The target is the bacterial peptide methionine sulfoxide reductase MsrB.

Target sequence: MTDVKKTDAEWREELTPEQYAVCRCGGTEAPFTGEYWDTKTPGTYHCAGCGAPLFSSDTKYESGSGWPSFWDAIDENAVAEKTDTSHGMVRTEILCAKCDSHLGHVFPDGPQPTGFRYCTNSASLKLEPHDK

Starting binder sequence: EVRDVELAGRPALRIPLKDGYYAILYKTYVRAPNGDNVFIVAFYDKDGNFKYPLPYYRKTPEEVIKILQ

The predicted pose of the binder on its target:
Amino acid sequence: MTDVKKTDAEWREELTPEQYAVCRCGGTEAPFTGEYWDTKTPGTYHCAGCGAPLFSSDTKYESGSGWPSFWDAIDENAVAEKTDTSHGMVRTEILCAKCDSHLGHVFPDGPQPTGFRYCTNSASLKLEPHDK
Amino acid sequence: EVRDVELAGRPALRIPLKDGYYAILYKTYVRAPNGDNVFIVAFYDKDGNFKYPLPYYRKTPEEVIKILQ
């Protein structure tokens, strides 16, 4: 159960069409097109839907995939997981634990120390730079 | 017919699928810590709209083509 209680109309009003399509409808942005796939700015990545902190730039790395990639979430309760059997392949969907917005998927092909790649859509994220 | 393409400055294979859909296999790949190569394949509809990506583990490009076609 998420903590955030917004109606679909409120989501549509507060999110851009691109953010809504990804966060609420489960879409995926095209590779190499998002705002953050090649960003190296230090900071915290927050949920575009509800503002919850999700990822630290400290775990962001260059995966070569064309999407923002992190080897860990910001803490153990930030990101929820759900089995996704779409498109003839089993994947693990990742969602904002607070508002259930779609973030992307997590894969077991990431670097040490976790071995995971949290593969996210820029449209689901908002970077808060450390420098403010 | 599978052919070499360049998309946004990146070398790739364009793999035709049914009904005018196609897949783009970027020749770069994600390297897993255990040494496995992971090809990320992007799927497009007949109008060129991106639909979704899928990872292919422990495959050559030739093997991925055979799976998709």
């Amino acid at each position: 159960m998420t903590d955030v209680k917004k109606t679909d109309a409120e989501w549509r009003e507060e999110l851009t069409p691109e953010q809504y399509a990804v966060c609420r409808c489960g879409g995926t942005e095209a590779p190499f097109t998002g705002e953050y796939w090649d960003t190296k700015t230090p900071g915290t990545y927050h949920c575009a839907g509800c503002g919850a902190p999700l990822f630290s730039s400290d775990t962001k790395y260059e995966s070569g995939s064309g999407w923002p990639s992190f080897w860990d979430a910001i803490d153990e309760n930030a990101v929820a997981e759900k089995t996704d059997t779409s498109h003839g392949m089993v994947r693990t969907e990742i969602l904002c634990a607070k508002c259930d917005s779609h973030l992307g998927h997590v894969f077991p092909d990431g670097p040490q120390p976790t071995g995971f790649r949290y593969c996210t859509n820029s449209a689901s994220l908002k970077l808060e730079p450390h420098d403010k | 017919e599978v052919r070499d393409v360049e998309l946004a400055g990146r070398p790739a294979l364009r793999i035709p699928l049914k009904d005018g859909y196609y897949a783009i296999l970027y020749k770069t790949y994600v390297r897993a810590p255990n040494g496995d190569n992971v090809f990320i394949v992007a799927f497009y509809d007949k109008d060129g709209n991106f639909k979704y990506p899928l990872p292919y583990y422990r495959k050559t490009p030739e093997e991925v083509i055979k799976i998709l076609q």

Every structure here, and every gain, loss or lack of change in binding, is a computational estimate rather than a measurement.

## Design 1: Y26→F and A42→K

The starting binder is our baseline. Its Y26 lies against target P31 and F32, and its A42 grazes P31. Do Y26→F and A42→K together affect binding?

They seem to: predicted binding weakens sharply, and no reliable pose emerges. Losing the tyrosine hydroxyl could matter, as could putting a long, charged lysine beside a nonpolar proline, but we cannot separate the two.

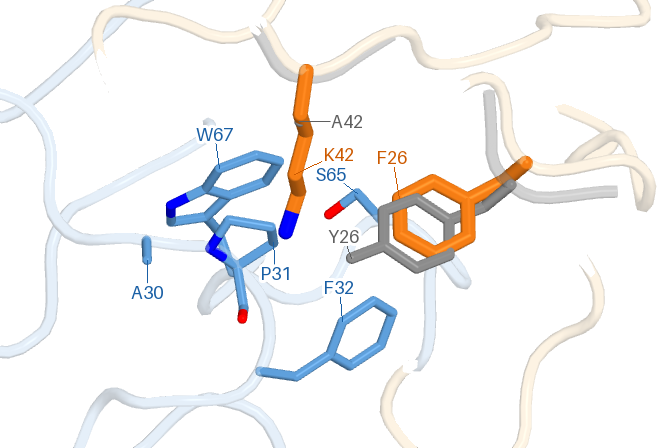
Y26→F and A42→K are laid onto the baseline pose near target P31 and F32, with old side chains gray, new ones orange and target residues blue. These views use one predicted model apiece and draw its polar contacts as dashes; the text goes by what most predictions agree on, which may be fewer bonds.

## Design 2: P55→D

Binder P55, in the fifth strand, rests on target M89 and F107. How does predicted affinity change with P55→D?

It falls, and the binder's placement becomes uncertain. In this baseline, proline's nonpolar ring or its rigid backbone may help seat the strand, and aspartate offers neither.

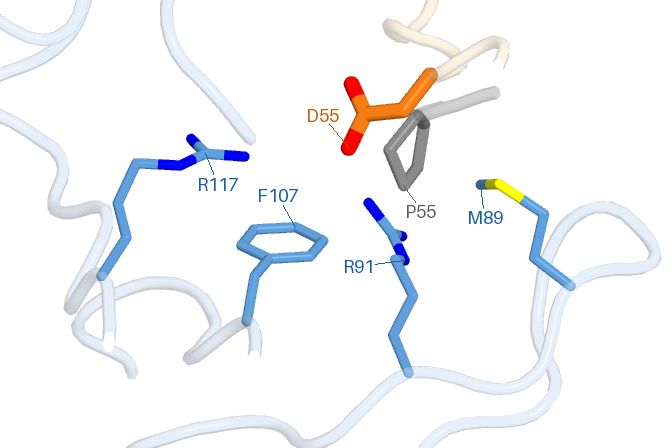
P55→D is shown with target M89, R91, F107 and R117.

## Design 3: L54→F

Next door, binder L54 nestles among target H87, M89 and R91. Does the L54→F variant hold on as well as before?

No, it is predicted to hold on less well, with no dependable pose. Both side chains are hydrophobic, so the likelier problem is fitting a broad, rigid ring where leucine sat.

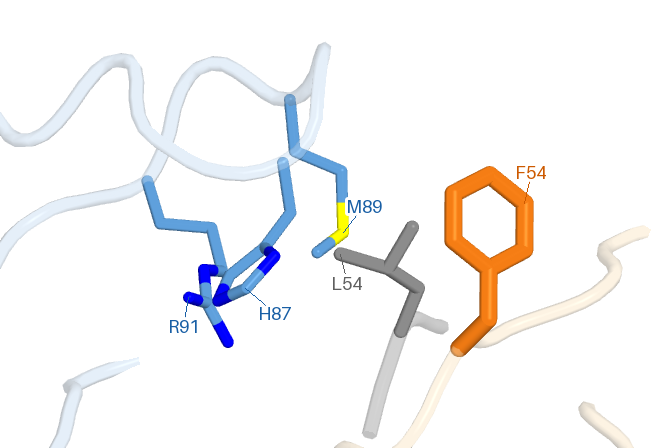
L54→F is shown with target H87, M89 and R91.

## Design 4: Y52→S

Binder Y52, also in the fifth strand, leans on target H87. Is Y52→S an improvement or a regression?

It is a large predicted regression, leaving the complex poorly defined. Serine keeps a hydroxyl but gives up the ring, which probably supplies a flat surface for the histidine to lie against.

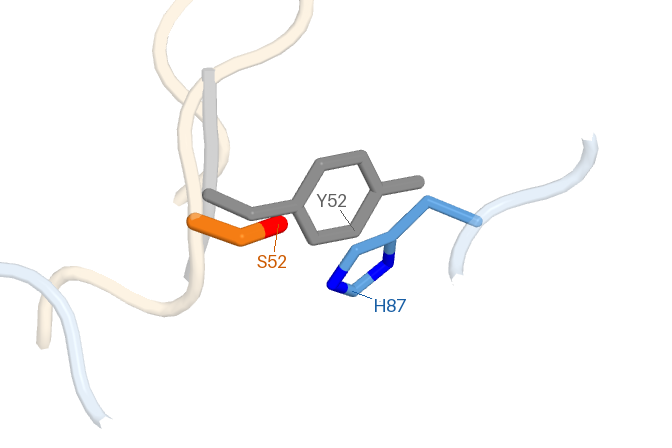
Y52→S is shown with target H87.

## Design 5: F50→L

From a binder loop, F50 reaches target T28, E29, A30, P31 and W67. Does F50→L make a difference to binding?

It seems to: modelled binding is much weaker, and the binder finds no clear position. Leucine is nonpolar too, but may be unable to cover this patch as a flat aromatic ring does.

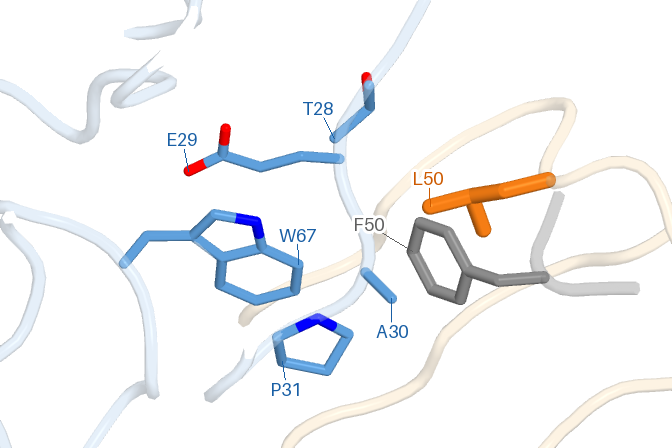
F50→L is shown with target T28, E29, A30, P31 and W67.

## Design 6: L54→M and P55→F

Binder L54 touches target H87, M89 and R91, while P55 touches M89 and F107. What happens to predicted affinity with L54→M and P55→F?

It drops, and the pose is unresolved. Both positions stay hydrophobic, which suggests that shape or backbone geometry also counts here, though neither edit can be singled out.

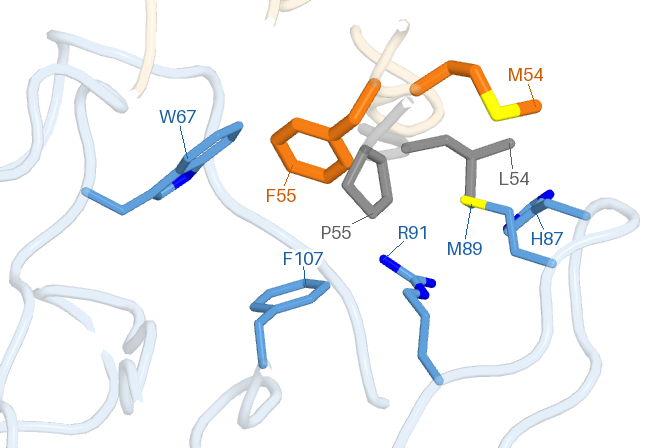
L54→M and P55→F are shown with target W67, H87, M89, R91 and F107.

## Design 7: I40→L

Binder I40, in the fourth strand, sits against target W67. Does the I40→L variant keep its grip?

No, its predicted grip is far weaker, and no trustworthy pose remains. Leucine has the same atoms but branches farther from the backbone, so it may fit this space poorly. The known contacts do not explain so large an effect.

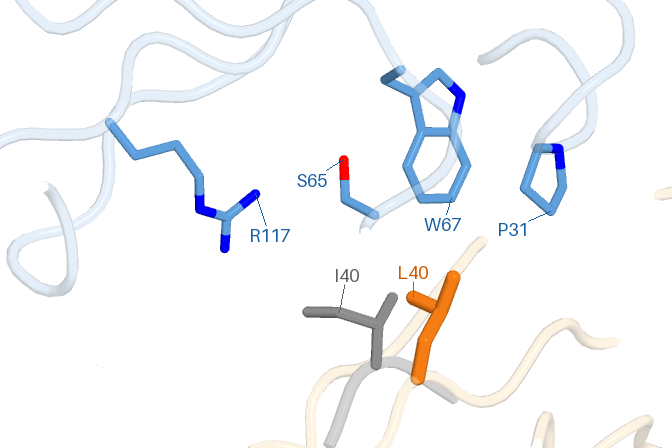
I40→L is shown with target P31, S65, W67 and R117.

## Design 8: F50→V

We return to binder F50, which covers target T28 through P31 and W67. Is F50→V a step forward or back?

It is a predicted step back, again without a settled pose. Valine presumably covers too little of the patch. Yet it suffers less than the larger leucine, so size alone does not explain the results.

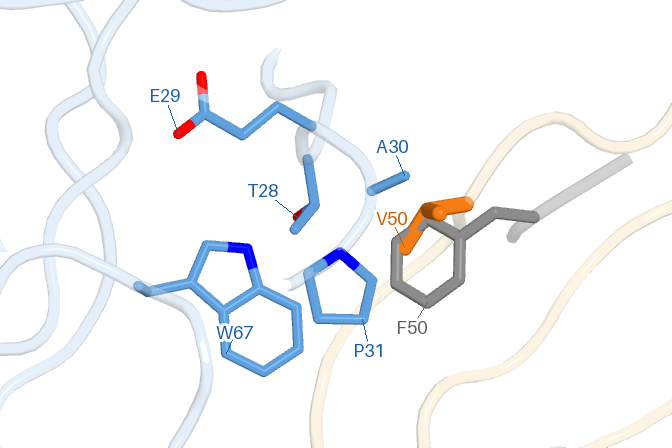
F50→V is shown with target T28, E29, A30, P31 and W67.

## Design 9: R10→Y and Y52→M

Binder R10, in the second strand, lies along target F32, and Y52 meets target H87. Do R10→Y and Y52→M alter binding?

Apparently so: computed binding weakens greatly, and the arrangement is uncertain. The pair removes a positive charge beside F32 and a ring beside H87, and either loss could be responsible.

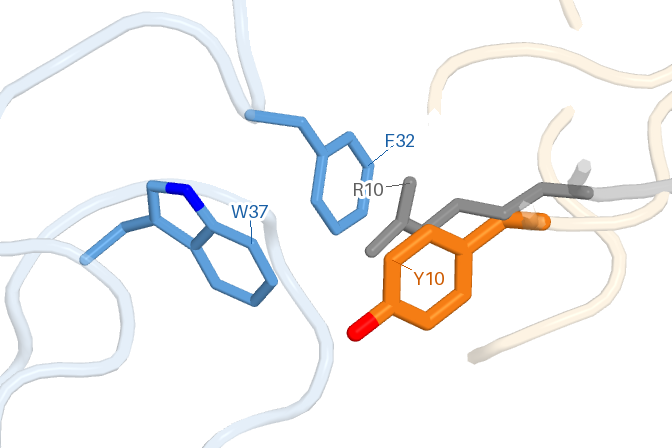
R10→Y is shown with target F32 and W37.

## Design 10: F50→K

Binder F50 lays its ring against target W67 and the loop from T28 to P31. Where does F50→K take predicted affinity?

It falls steeply, with no convincing pose. Lysine might seem a partner for target E29, but like leucine and valine it lacks the aromatic face this position appears to need.

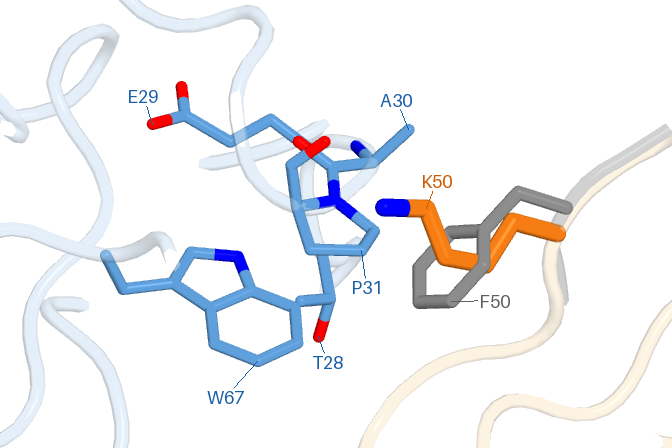
F50→K is laid onto the baseline pose with target T28, E29, A30, P31 and W67.

## Design 11: P55→R

Binder P55 contacts target M89 and F107. Does the P55→R variant hold the target as firmly?

No, it is predicted to hold far less firmly, and cannot be placed with confidence. Besides giving up proline's shape, it brings a long, positive side chain near target R91 and R117, which may repel it.

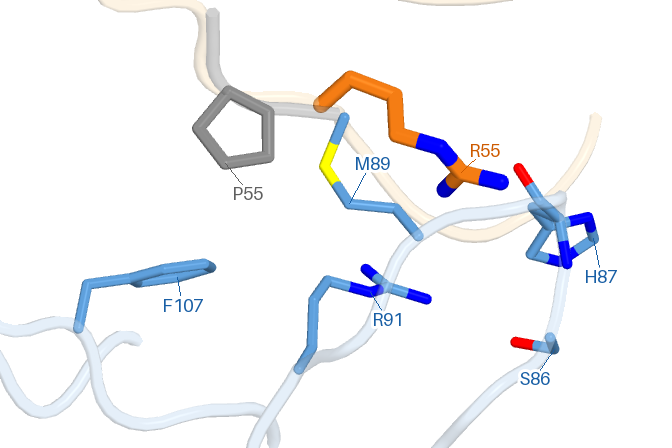
P55→R is laid onto the baseline pose with target S86, H87, M89, R91 and F107.

## Design 12: K27→R

Binder K27, in the third strand, has no lasting contact with the target. Is K27→R better or worse than the baseline?

It is a predicted improvement and becomes the new baseline. R27 itself only brushes target G64, but other contacts shift. Binder L7 meets target F32, and binder Y26 now rests on target S65 and hydrogen-bonds to its backbone. Meanwhile, binder P53 loses its backbone hydrogen bond to target R91, L54 leaves R91, and P55 leaves target M89. The benefit probably comes indirectly, through a change in how the binder sits.

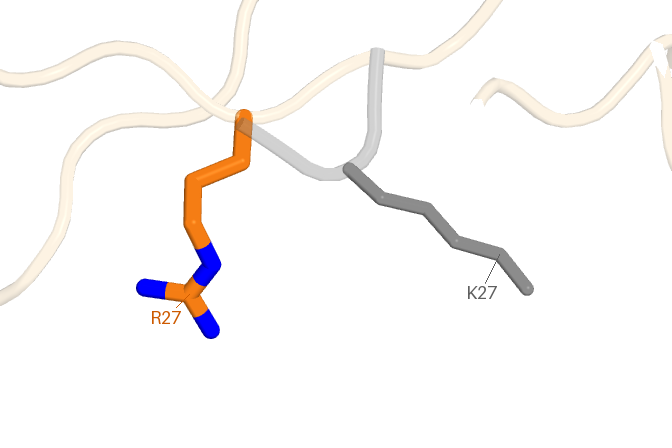
K27→R is shown with no target residue close enough to draw.

## Design 13: Y26→G and Y52→M

Binder Y26 now touches target F32 and hydrogen-bonds to S65, while Y52 still meets target H87. Do Y26→G and Y52→M affect binding?

They seem to: predicted binding is far weaker, with no well-defined complex. Two aromatic rings go at once, and glycine may also loosen the strand. Y52→M has now appeared in two weakened designs, but never alone, so its share is unknown.

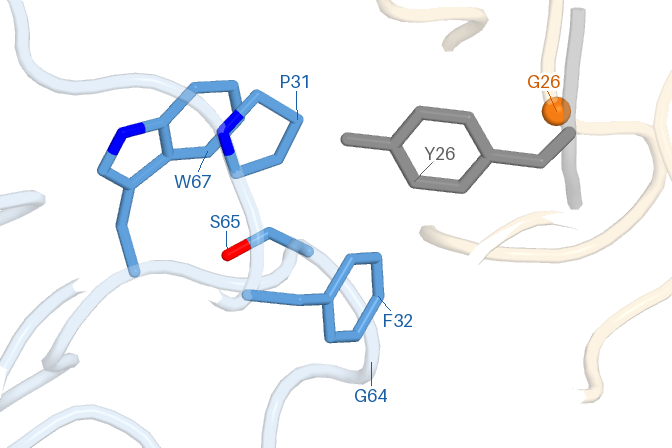
Y26→G is shown with target P31, F32, G64, S65 and W67.

## Design 14: Y44→N

Binder Y44, in the fourth strand, makes only glancing contact with target P31. How does predicted affinity respond to Y44→N?

It declines, and the pose becomes unreliable. So light a contact hardly explains this; perhaps the ring supports the binder's own structure.

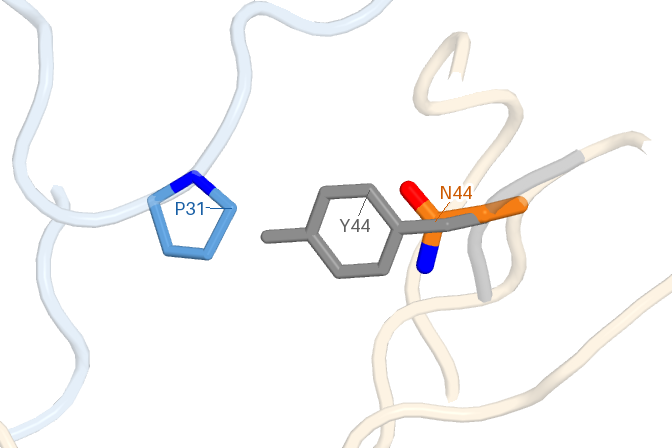
Y44→N is shown with target P31.

## Design 15: Y52→F

Binder Y52 presents a hydroxyl-bearing ring to target H87. Does the Y52→F variant hold on as well as before?

Yes, it is predicted to do about as well, and the baseline keeps tyrosine. F52 still lies against H87, although binder F50 loses touch with target W67. The hydroxyl appears dispensable as long as the ring stays.

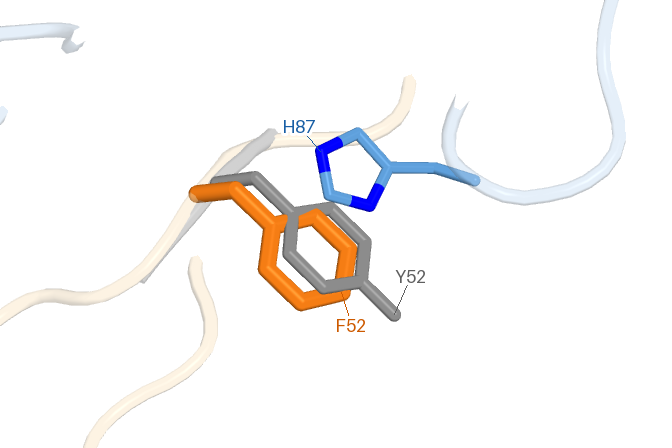
Y52→F is shown with target H87.

## Design 16: D4→E

Binder D4, in the first strand, makes no consistent target contact. Is D4→E an improvement or a regression?

Neither: it performs on par in the prediction and is not carried forward. E4 also stays clear of the target, so a longer side chain with the same charge probably has little to act on.

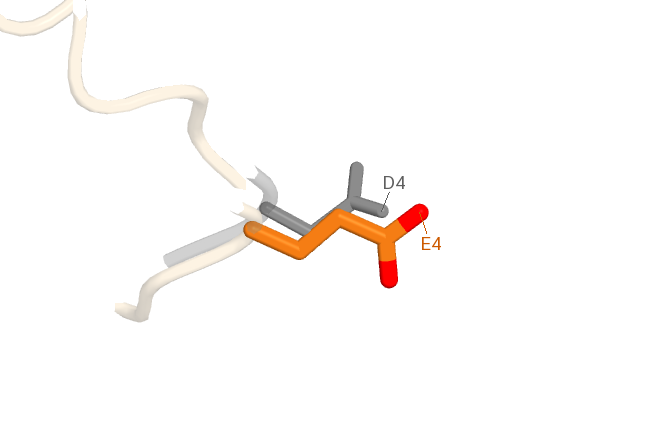
D4→E is shown with no target residue near enough to draw.

## Design 17: P55→D

In the baseline carrying R27, binder P55 has no stable target contact. Does P55→D affect binding here?

It seems to: predicted binding improves, and this becomes the baseline. D55 touches target F107 and forms a salt bridge with target R117, which apparently outweighs the like charge of nearby target D109.

The same edit weakened predicted binding in design 2, and the two backgrounds differ only by K27→R. That edit plausibly repositioned the strand, leaving proline with little to contribute and letting aspartate reach R117.

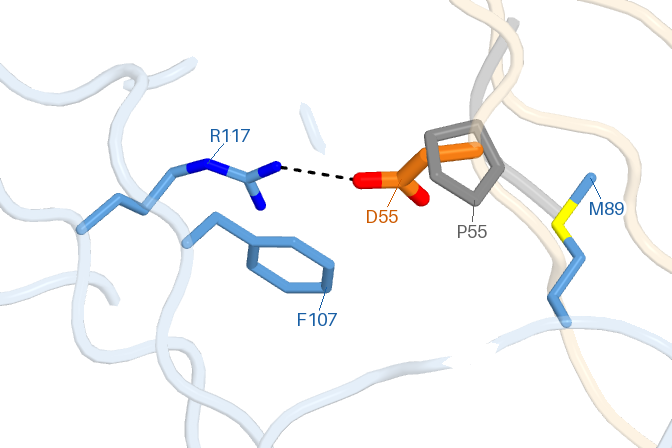
P55→D is shown with target M89, F107 and R117.

## Design 18: Y52→Q

Binder Y52 continues to rest against target H87. What does Y52→Q do to predicted affinity?

It lowers it. Q52 still reaches H87, but binder Y57 stops resting on target D109, and binder D55 is no longer close to that residue. Touching the histidine seems insufficient; a ring may also help hold the strand in place.

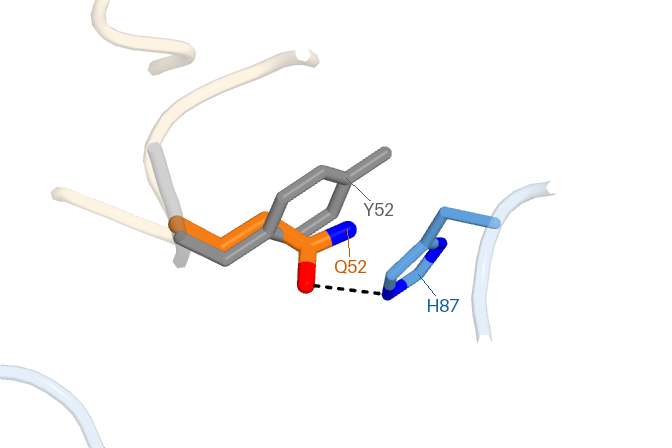
Y52→Q is shown with target H87.

## Design 19: V30→D and I40→N

Binder V30, in a loop, touches target S63, D109 and R117, while I40 touches target S65 and W67. With V30→D and I40→N, does the binder hold on as well?

Yes, and it is predicted to hold on far better, so both edits are kept. D30 hydrogen-bonds to target Y61 and forms a salt bridge with R117, while remaining against S63 and the like-charged D109. N40 gives up W67 but hydrogen-bonds to the backbone of S65.

Elsewhere, binder R10 gains a salt bridge with target E62, binder R31 forms a backbone-to-backbone hydrogen bond with target D109, and binder P33 meets target P108. Polar side chains probably satisfy partners that the hydrophobic ones could only cover, though neither edit can take the credit alone.

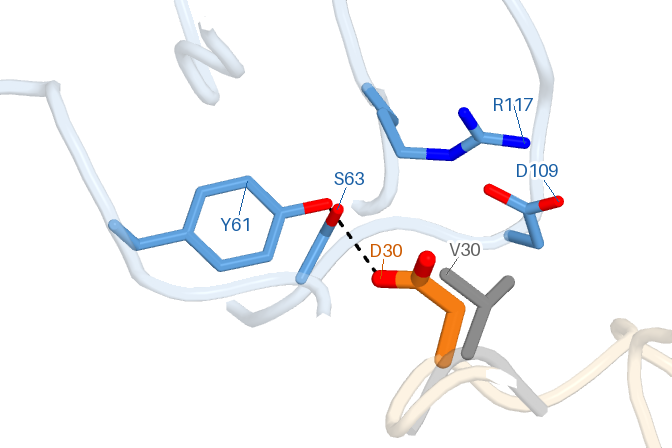
V30→D is shown with target Y61, S63, D109 and R117.

## What this target wants from a binder

Design 19 is the best overall. It carries K27→R, V30→D, I40→N and P55→D, has a confidently modelled interface, and is predicted to bind far better than the start.

Final binder sequence: EVRDVELAGRPALRIPLKDGYYAILYRTYDRAPNGDNVFNVAFYDKDGNFKYPLDYYRKTPEEVIKILQ

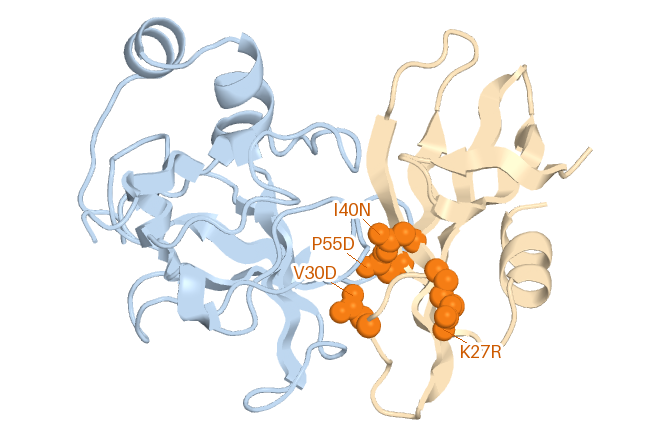
The final complex shows the target in pale blue and the binder in pale orange, with side chains that differ from the start as orange spheres.

The predictions favor aromatic rings at binder position 50, against target T28 through P31, and at position 52, against target H87, where tyrosine and phenylalanine both serve. They also favor keeping binder L54 beside target H87 and M89, and binder Y44 despite its minimal contact. Binder Y26 links target F32 and S65, though it was never edited alone.

Around target R117 and the loop from Y61 to S65, they favor polar partners. Binder D30 and D55 both pair with R117, N40 bonds to the S65 backbone, and R10 pairs with E62. Support for D55 depends on having R27, and D30 and N40 are supported only as a pair.

The predictions argue against nonaromatic side chains at binder positions 50 and 52, a bulky ring at 54, arginine at 55 and leucine at 40. Near target R117, they favor short, negatively charged side chains, provided the binder sits so that they can reach it.